The starting design was a nanobody modelled against a polymerase beta nucleotidyltransferase domain-containing protein from Gammaproteobacteria. It sat with CDR2 and nearby framework along a helical part of the target, while CDR3 reached onto the neighbouring strands.

Target sequence: MDCGLNERVIRQIQQVMAENPEIGKAILYGSRAKGNYRNGSDIDLTLIADNEASLILDSIYQLDEQLDALFLPYSFDLSILSEIDNSNLVQHIQRVGVVFYQKISKNSVEIS

Starting nanobody: EVQLVESGGGLVQAGGSLRLSCVASGIIDEDYLYAWYRQPPGNERDWVATIIGTKEFYADSVKGRFTVSRDNAKNTLYLQMNSLEPEDTATYYCWDLLNQIWGQGTLVTVSS

Co-folded model of the target and the binder:
């Protein structure tokens, strides 16, 4: 994906997400997903809970704190997809959203 | 390998009703984000409706007439279309944002 972030930064962010087992997927949207980002553009991410897990507001606060600890020169805009009420934002995510992170499930291959 | 199969299209008189179905197949985690699009003859695809978990979002042109729903036990998405108008004539597509896949479409023709 070409979102204006080098691969090391992407892997650092994804690793933080992997340390939070309740997160199943993260969708990148906004200017970085569209490709019209600027140097100061936010990293806009909306989260989807892992199977049978729950995401709550404290999950977002914890993730935000962990991402801040990376000391990256970027600001994060974090949300939970199922909690978004703004139709324009939903349509934007549909149009431009790309999977940024997806948890690897141990059960999906061996059972079937 | 995820596939989406739409059904339920056909010819209907203006003012009538029709229910479309979209069955997802393949082995994936539960996926709660689906959308309906439509492509009128000779035109580009237009967004119609989106369902995220229990939340529903609609294009202005179909609000109050169309209802999107989901039966999780059957892994099936529905689009209930009421008060159909000739302008609703299109090929209707089910779309899965997270897997970036389209169904093959089902044709709806609304006669005056």
């Amino acid at each position: 994906m070409d979102c204006g972030l080098n691969e090391r930064v992407i892997r650092q962010i994804q690793q933080v997400m992997a340390e939070n087992p309740e997160i199943g997927k993260a969708i990148l949207y906004g200017s970085r997903a569209k490709g019209n980002y600027r140097n100061g553009s936010d990293i806009d991410l909306t989260l989807i809970a892992d199977n049978e897990a729950s995401l709550i507001l404290d999950s977002i606060y914890q993730l935000d704190e962990q991402l801040d600890a990376l000391f990256l020169p970027y600001s994060f805009d974090l949300s939970i997809l199922s909690e978004i009420d703004n139709s324009n934002l939903v349509q934007h995510i549909q149009r431009v959203g790309v999977v940024f992170y997806q948890k690897i499930s141990k059960n999906s291959v061996e059972i079937s | 390998e995820v596939q989406l199969v739409e059904s339920g299209g056909g010819l209907v008189q203006a003012g009538g009703s029709l229910r479309l179905s979209c069955v997802a197949s393949g082995i994936i985690d539960e996926d709660y984000l689906y959308a309906w699009y439509r492509q009128p003859p000779g035109n580009e695809r237009d967004w119609v409706a989106t369902i995220i978990g229990t939340k529903e979002f609609y294009a202005d042109s179909v609000k109050g007439r169309f209802t999107v729903s989901r039966d999780n036990a059957k892994n099936t998405l529905y689009l209930q279309m009421n008060s159909l108008e000739p302008e609703d004539t299109a090929t209707y597509y089910c779309w899965d944002l997270l897997n970036q896949i389209w169904g093959q479409g089902t044709l709806v023709t609304v006669s005056s």

With each chain numbered sequentially, binder Y37 and T50 hydrogen bonded to target Q94, and W95 leaned against it. Binder I52 and F57 flanked target V90, K55 formed a salt bridge with target D85, and L98 lay on target K25 and I48. All structures and outcomes here come from a prediction model, so real binding may differ.

## Candidate 1

Mutating E to D at position 30, T to Q at 50 and L to F at 98 gave a candidate that badly underperformed the start in silico. It could not be placed reliably, leaving no contacts to show what became of the hydrogen bond from position 50 to target Q94, or which mutation mattered.

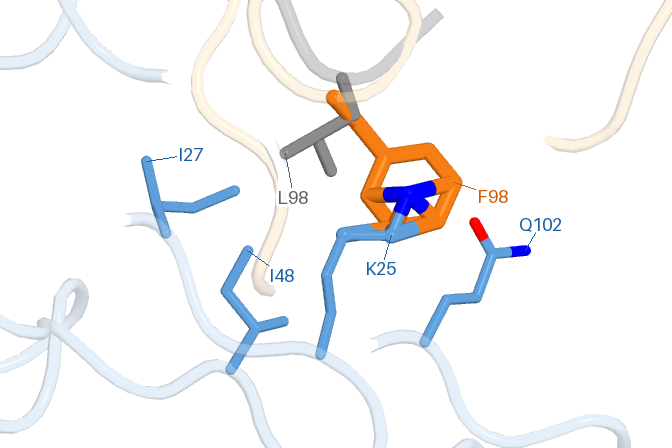
L to F at position 98 near target K25, I27 and I48, with the old side chain gray, the new one orange and the target's residues blue. Throughout, dashed lines are the polar contacts of just the one model drawn; the discussion ignores those that don't recur across predictions.

## Candidate 2

With I to F at position 27, D to G at 29 and F to Q at 57, the modelled interface deteriorated sharply. No dependable binding mode emerged. Binder F57 had covered target D85, S87 and V90, whereas the other two positions had contributed little, so losing the ring is a plausible cause.

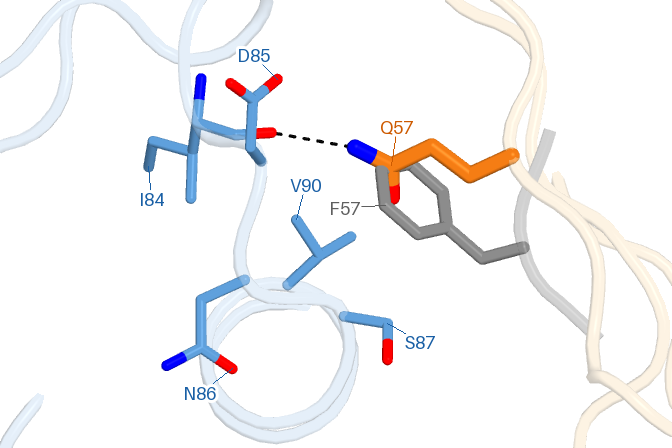
F to Q at position 57, with target D85, S87 and V90.

## Candidate 3

This candidate carried E to L at position 30, L to G at 97 and L to T at 98, and it underperformed in silico. Binder G97 lost the leucine's faint contacts, and T98 kept target K25 but no longer reached I48. Shrinking both CDR3 side chains probably left hydrophobic surface uncovered.

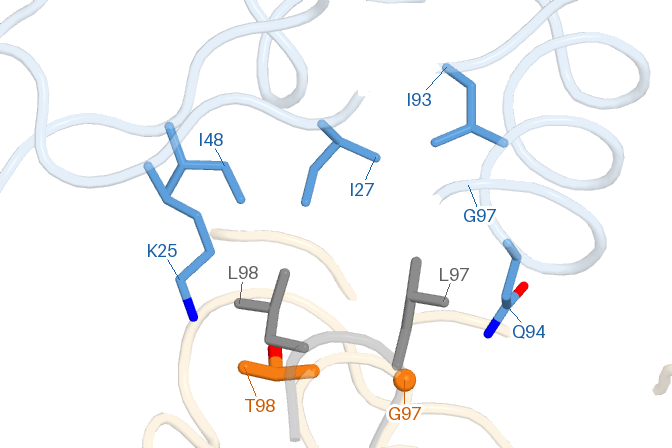
L to G at position 97 and L to T at 98, near target K25, I48 and Q94.

## Candidate 4

After A to G at position 35, T to S at 50 and L to Y at 98, the modelled interface deteriorated. Binder S50 still hydrogen bonded to target Q94, but Y37 no longer did. Binder Y98 gave up target I48 and hydrogen bonded to Q102, perhaps a poor exchange for nonpolar contact.

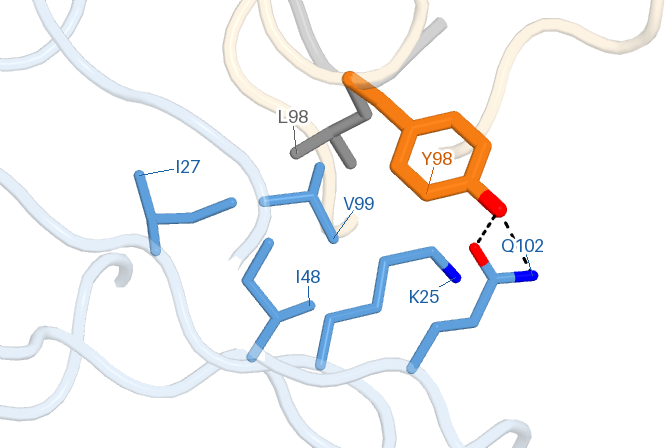
L to Y at position 98, with target K25, I48 and Q102.

## Candidate 5

Y to L at position 34, L to F at 98 and Q to R at 100 together outperformed the start in silico, and became the current lead. Binder F98 added target I27 to K25 and I48, consistent with a broad ring suiting two isoleucines and a lysine's aliphatic stem. Binder R100 hydrogen bonded to the backbone of target G97, where glutamine had only grazed it, and L34 brushed target Q94. The credit cannot be divided among them.

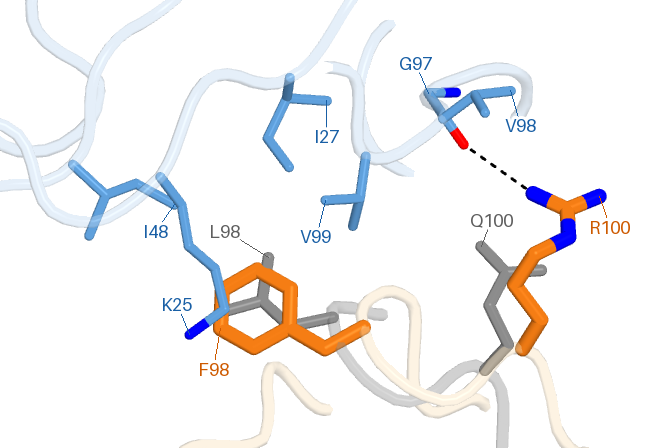
L to F at position 98 and Q to R at 100, beside target K25, I27, I48 and G97.

## Candidate 6

Changing I to Y at position 52, F to Y at 57 and F to M at 98 made the modelled interface deteriorate relative to the current lead. Binder Y52 traded target V90 for I48 and S82, while Y57 gained a backbone hydrogen bond to target I84 but left D85 and S87. Binder M98 retained only target K25, and Y37 and T50 lost their hydrogen bonds to target Q94. The new contacts apparently did not compensate.

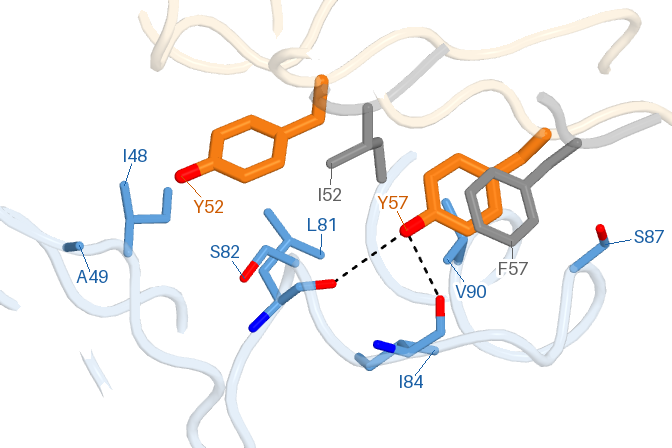
I to Y at position 52 and F to Y at 57, around target L81, I84 and V90.

## Candidate 7

The combination of D to E at position 31, F to L at 57 and L to P at 97 underperformed heavily in silico. Binder E31 lost the aspartate's salt bridge to target K25 despite having the same charge. Binder L57 held only target V90, and P97 only target Q94, suggesting that both covered too little surface.

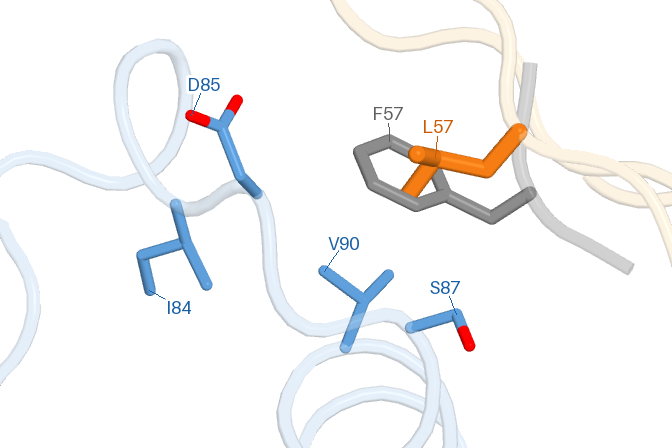
F to L at position 57, with target D85, S87 and V90.

## Candidate 8

The mutations were L to V at position 34, I to V at 52 and L to T at 97, and the modelled interface deteriorated. Binder V34 still just skimmed target Q94, but V52 lost target V90. Binder T97 gained a hydrogen bond to the backbone of target Q94 while losing I27. Hydrophobic reach seemed worth more than the added bond.

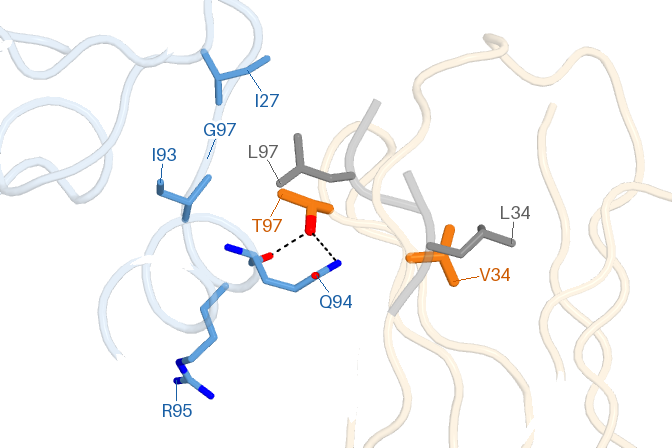
L to T at position 97 and L to V at 34, near target I27, Q94 and G97.

## Candidate 9

A candidate with I to H at position 28, T to Q at 50 and F to R at 57 underperformed by a wide margin in silico. Its placement was too uncertain to read contacts from. A flexible, charged arginine may have been a poor substitute for the ring over target V90, even with acidic D85 nearby.

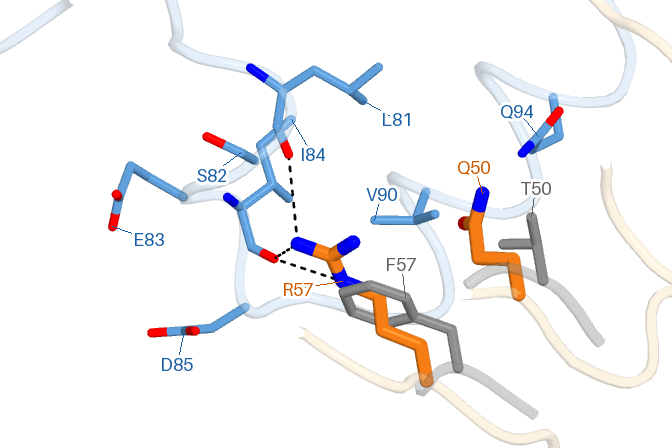
F to R at position 57 and T to Q at 50, with target D85, V90 and Q94.

## Candidate 10

The modelled interface deteriorated with L to F at position 97, F to Y at 98 and R to V at 100. Both new rings kept their predecessors' target partners. Binder V100, whose side chain cannot hydrogen bond, lost target G97, which is one possible explanation.

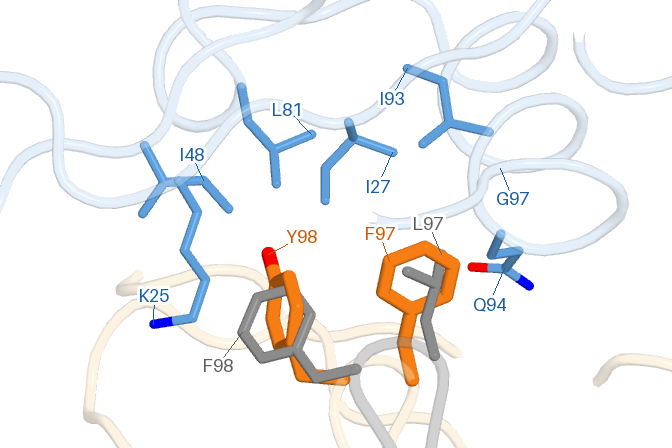
L to F at position 97 and F to Y at 98, against target K25, I27, I48 and Q94.

## Candidate 11

Introducing T to L at position 50, F to L at 57 and R to M at 100 led the candidate to underperform severely in silico. No trustworthy complex was predicted. The mutations removed the groups that had hydrogen bonded to target Q94 and G97, along with the ring over V90, and any of these losses could have mattered.

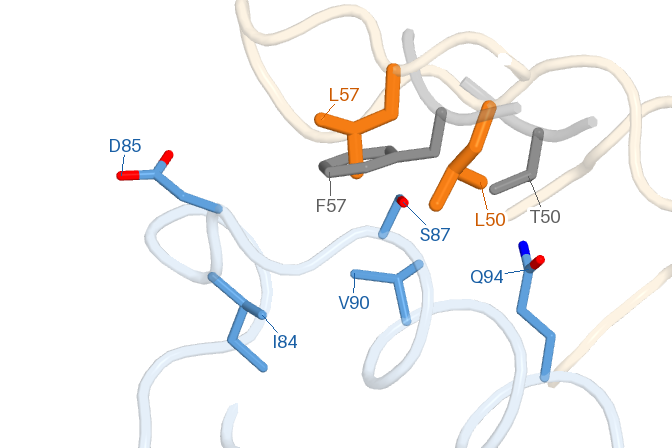
F to L at position 57 and T to L at 50, near target S87, V90 and Q94.

## Candidate 12

With L to I at position 33, F to W at 57 and F to Y at 98, the modelled interface deteriorated greatly. Binder I33 moved from target Q94 to I48, W57 left target D85 and S87 for S82 and the I84 backbone, and Y98 lost target I27 and I48. Binder Y37 and T50 also lost their hydrogen bonds to target Q94, suggesting that the changed shapes had shifted the fit.

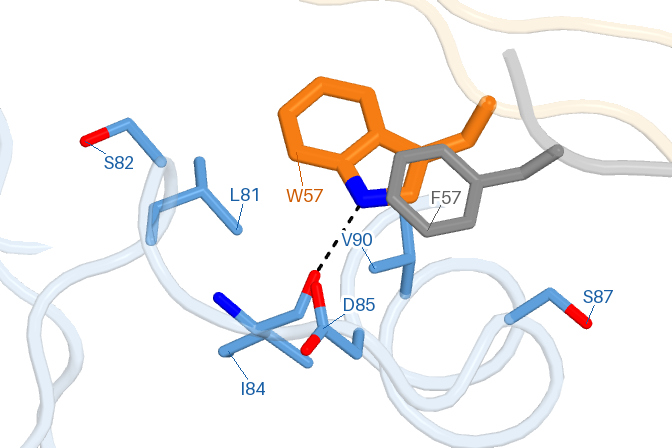
F to W at position 57, among target S82, I84, D85 and V90.

## Candidate 13

L to I at position 34, Y to W at 58 and W to Q at 95 produced a candidate that strongly underperformed in silico. These positions had made only glancing contact, so their direct interactions explain little. Binder Y37 lost its bond to the backbone of target Q94, and the mutations may have disturbed the nanobody's own packing.

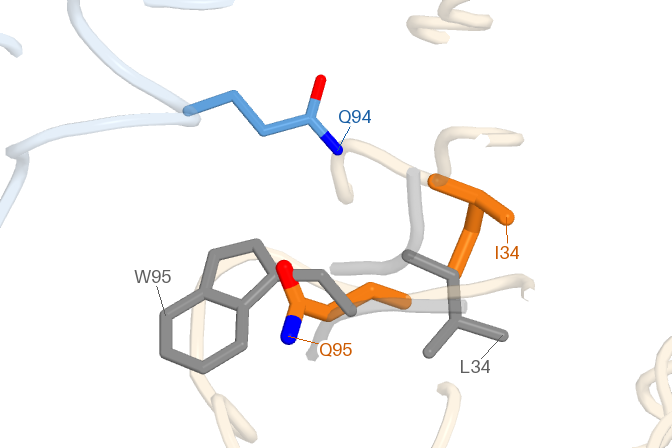
W to Q at position 95 and L to I at 34, beside target Q94.

## Candidate 14

Mutating E to D at position 30, T to Q at 50 and G to R at 53 improved the modelled interface, and this became the current lead. The longer binder Q50 kept the hydrogen bond to target Q94 and also reached V90. Binder R53 rested against target S82, which glycine had not reached, while D30 stayed out of contact. Binder L33 gained target I27 and L81, and its backbone bonded to target Q94, although Y37 lost its bond there.

This design contained all three mutations of candidate 1, so their effect evidently depended on the surrounding residues.

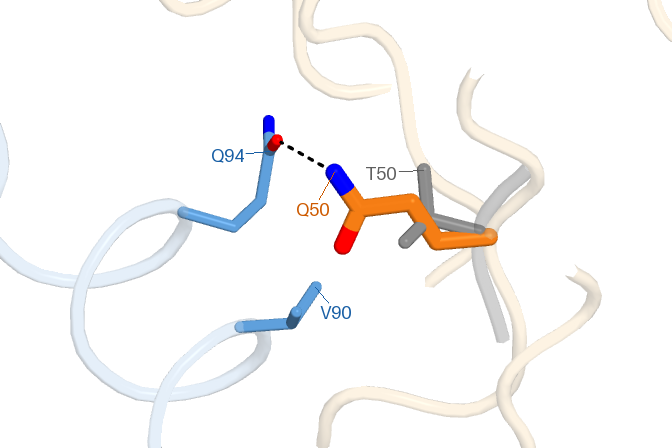
T to Q at position 50, with target V90 and Q94.

## Candidate 15

Reverting Q to T at position 50, R to G at 53 and F to L at 98 made the candidate underperform the current lead in silico. These binder positions lost target V90, S82 and I48 respectively, though T50 still bonded to target Q94. A new salt bridge from binder D29 to target K25 apparently could not offset the reduced coverage.

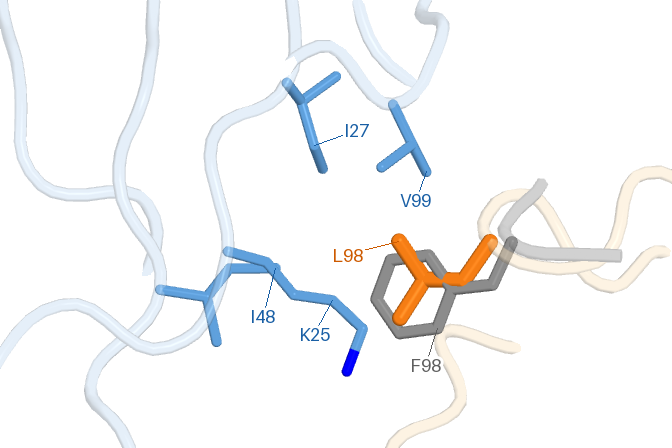
F to L at position 98, over target K25, I27 and I48.

## Candidate 16

After Q to T at position 50, Y to Q at 58 and F to D at 98, the modelled interface deteriorated steeply. Binder D98 formed a salt bridge with target K25 but abandoned I27 and I48, nonpolar residues that probably suit a carboxylate poorly. Binder T50 lost target V90, while position 58 remained peripheral.

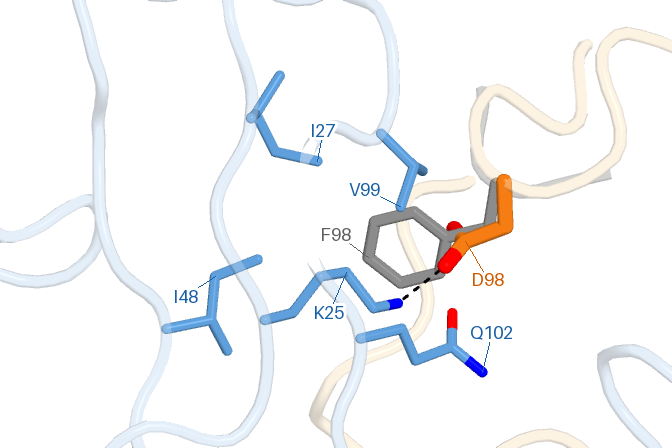
F to D at position 98, with target K25, I27 and I48.

## Candidate 17

Q to T at position 50, F to L at 98 and R to Q at 100 left the candidate underperforming markedly in silico. Binder Q100 preserved the hydrogen bond to target G97, so that bond did not require arginine. Binder T50 lost target V90, L98 lost target I48, and L33 lost target I27 and its backbone bond to Q94. These scattered losses may have added up.

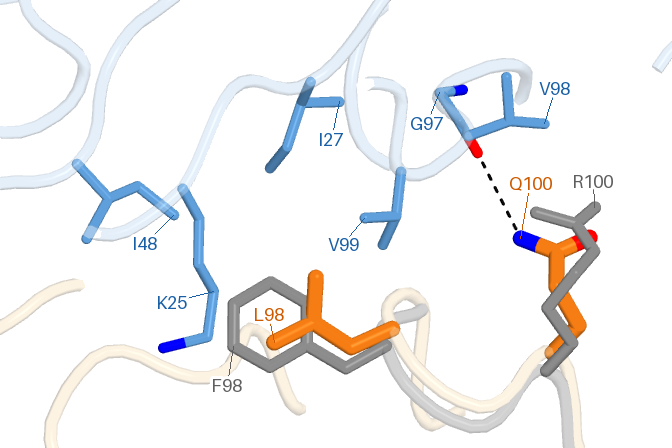
F to L at position 98 and R to Q at 100, near target I27, I48 and G97.

## Candidate 18

With D to Q at position 31, L to D at 34 and I to Y at 52, the modelled interface deteriorated drastically. The binding mode was unresolved. Binder D31 had contacted target I48, and I52 had fitted against target L81 and V90. Extra bulk there or a new charge at position 34 might have been disruptive.

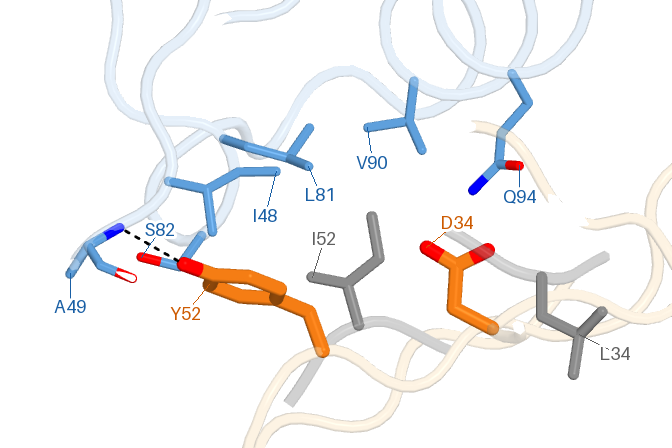
I to Y at position 52 and L to D at 34, around target L81, V90 and Q94.

## What the predictions favor

Candidate 14 was the best overall, far outperforming the start in silico with a confidently modelled interface. It carried D30, L34, Q50, R53, F98 and R100.

Final nanobody: EVQLVESGGGLVQAGGSLRLSCVASGIIDDDYLLAWYRQPPGNERDWVAQIIRTKEFYADSVKGRFTVSRDNAKNTLYLQMNSLEPEDTATYYCWDLFNRIWGQGTLVTVSS

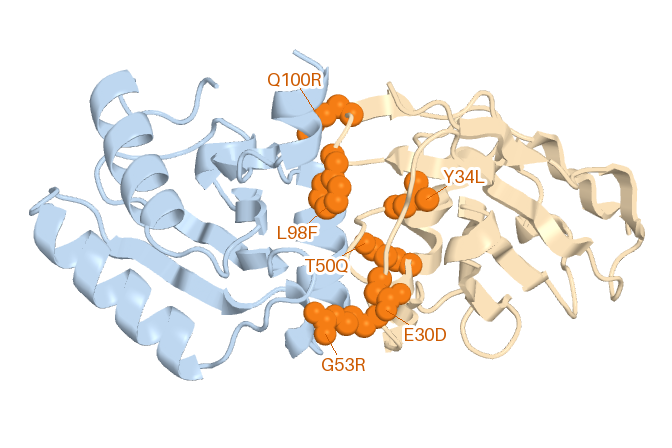
The whole final complex, with the target pale blue, the binder pale orange and side chains that differ from the start as orange spheres.

Since mutations always came in groups, the preferences at individual positions are inferences. The predictions favor enclosing target Q94, with a hydrogen bonding side chain at binder position 50, backbone bonds from L33 and W95, and packing from A35 and Y37. Glutamine at 50 also reached target V90, though it helped only as part of a suitable combination.

On either side, they favor hydrophobic coverage: binder I52 against target L81 and V90, F57 over target D85, S87 and V90, and L33, L97 and F98 on the strand surface around target I27, with F98 extending to K25 and I48. At the edges, they favor binder K55 paired with target D85, R53 against target S82, and a long hydrogen bond donor such as R100 toward the target G97 backbone.

The predictions argue against replacing binder F57, as every candidate that did so underperformed, and against shrinking positions 52, 97 or 98. They also disfavor giving up nonpolar contact for an extra hydrogen bond or salt bridge, even beside target K25.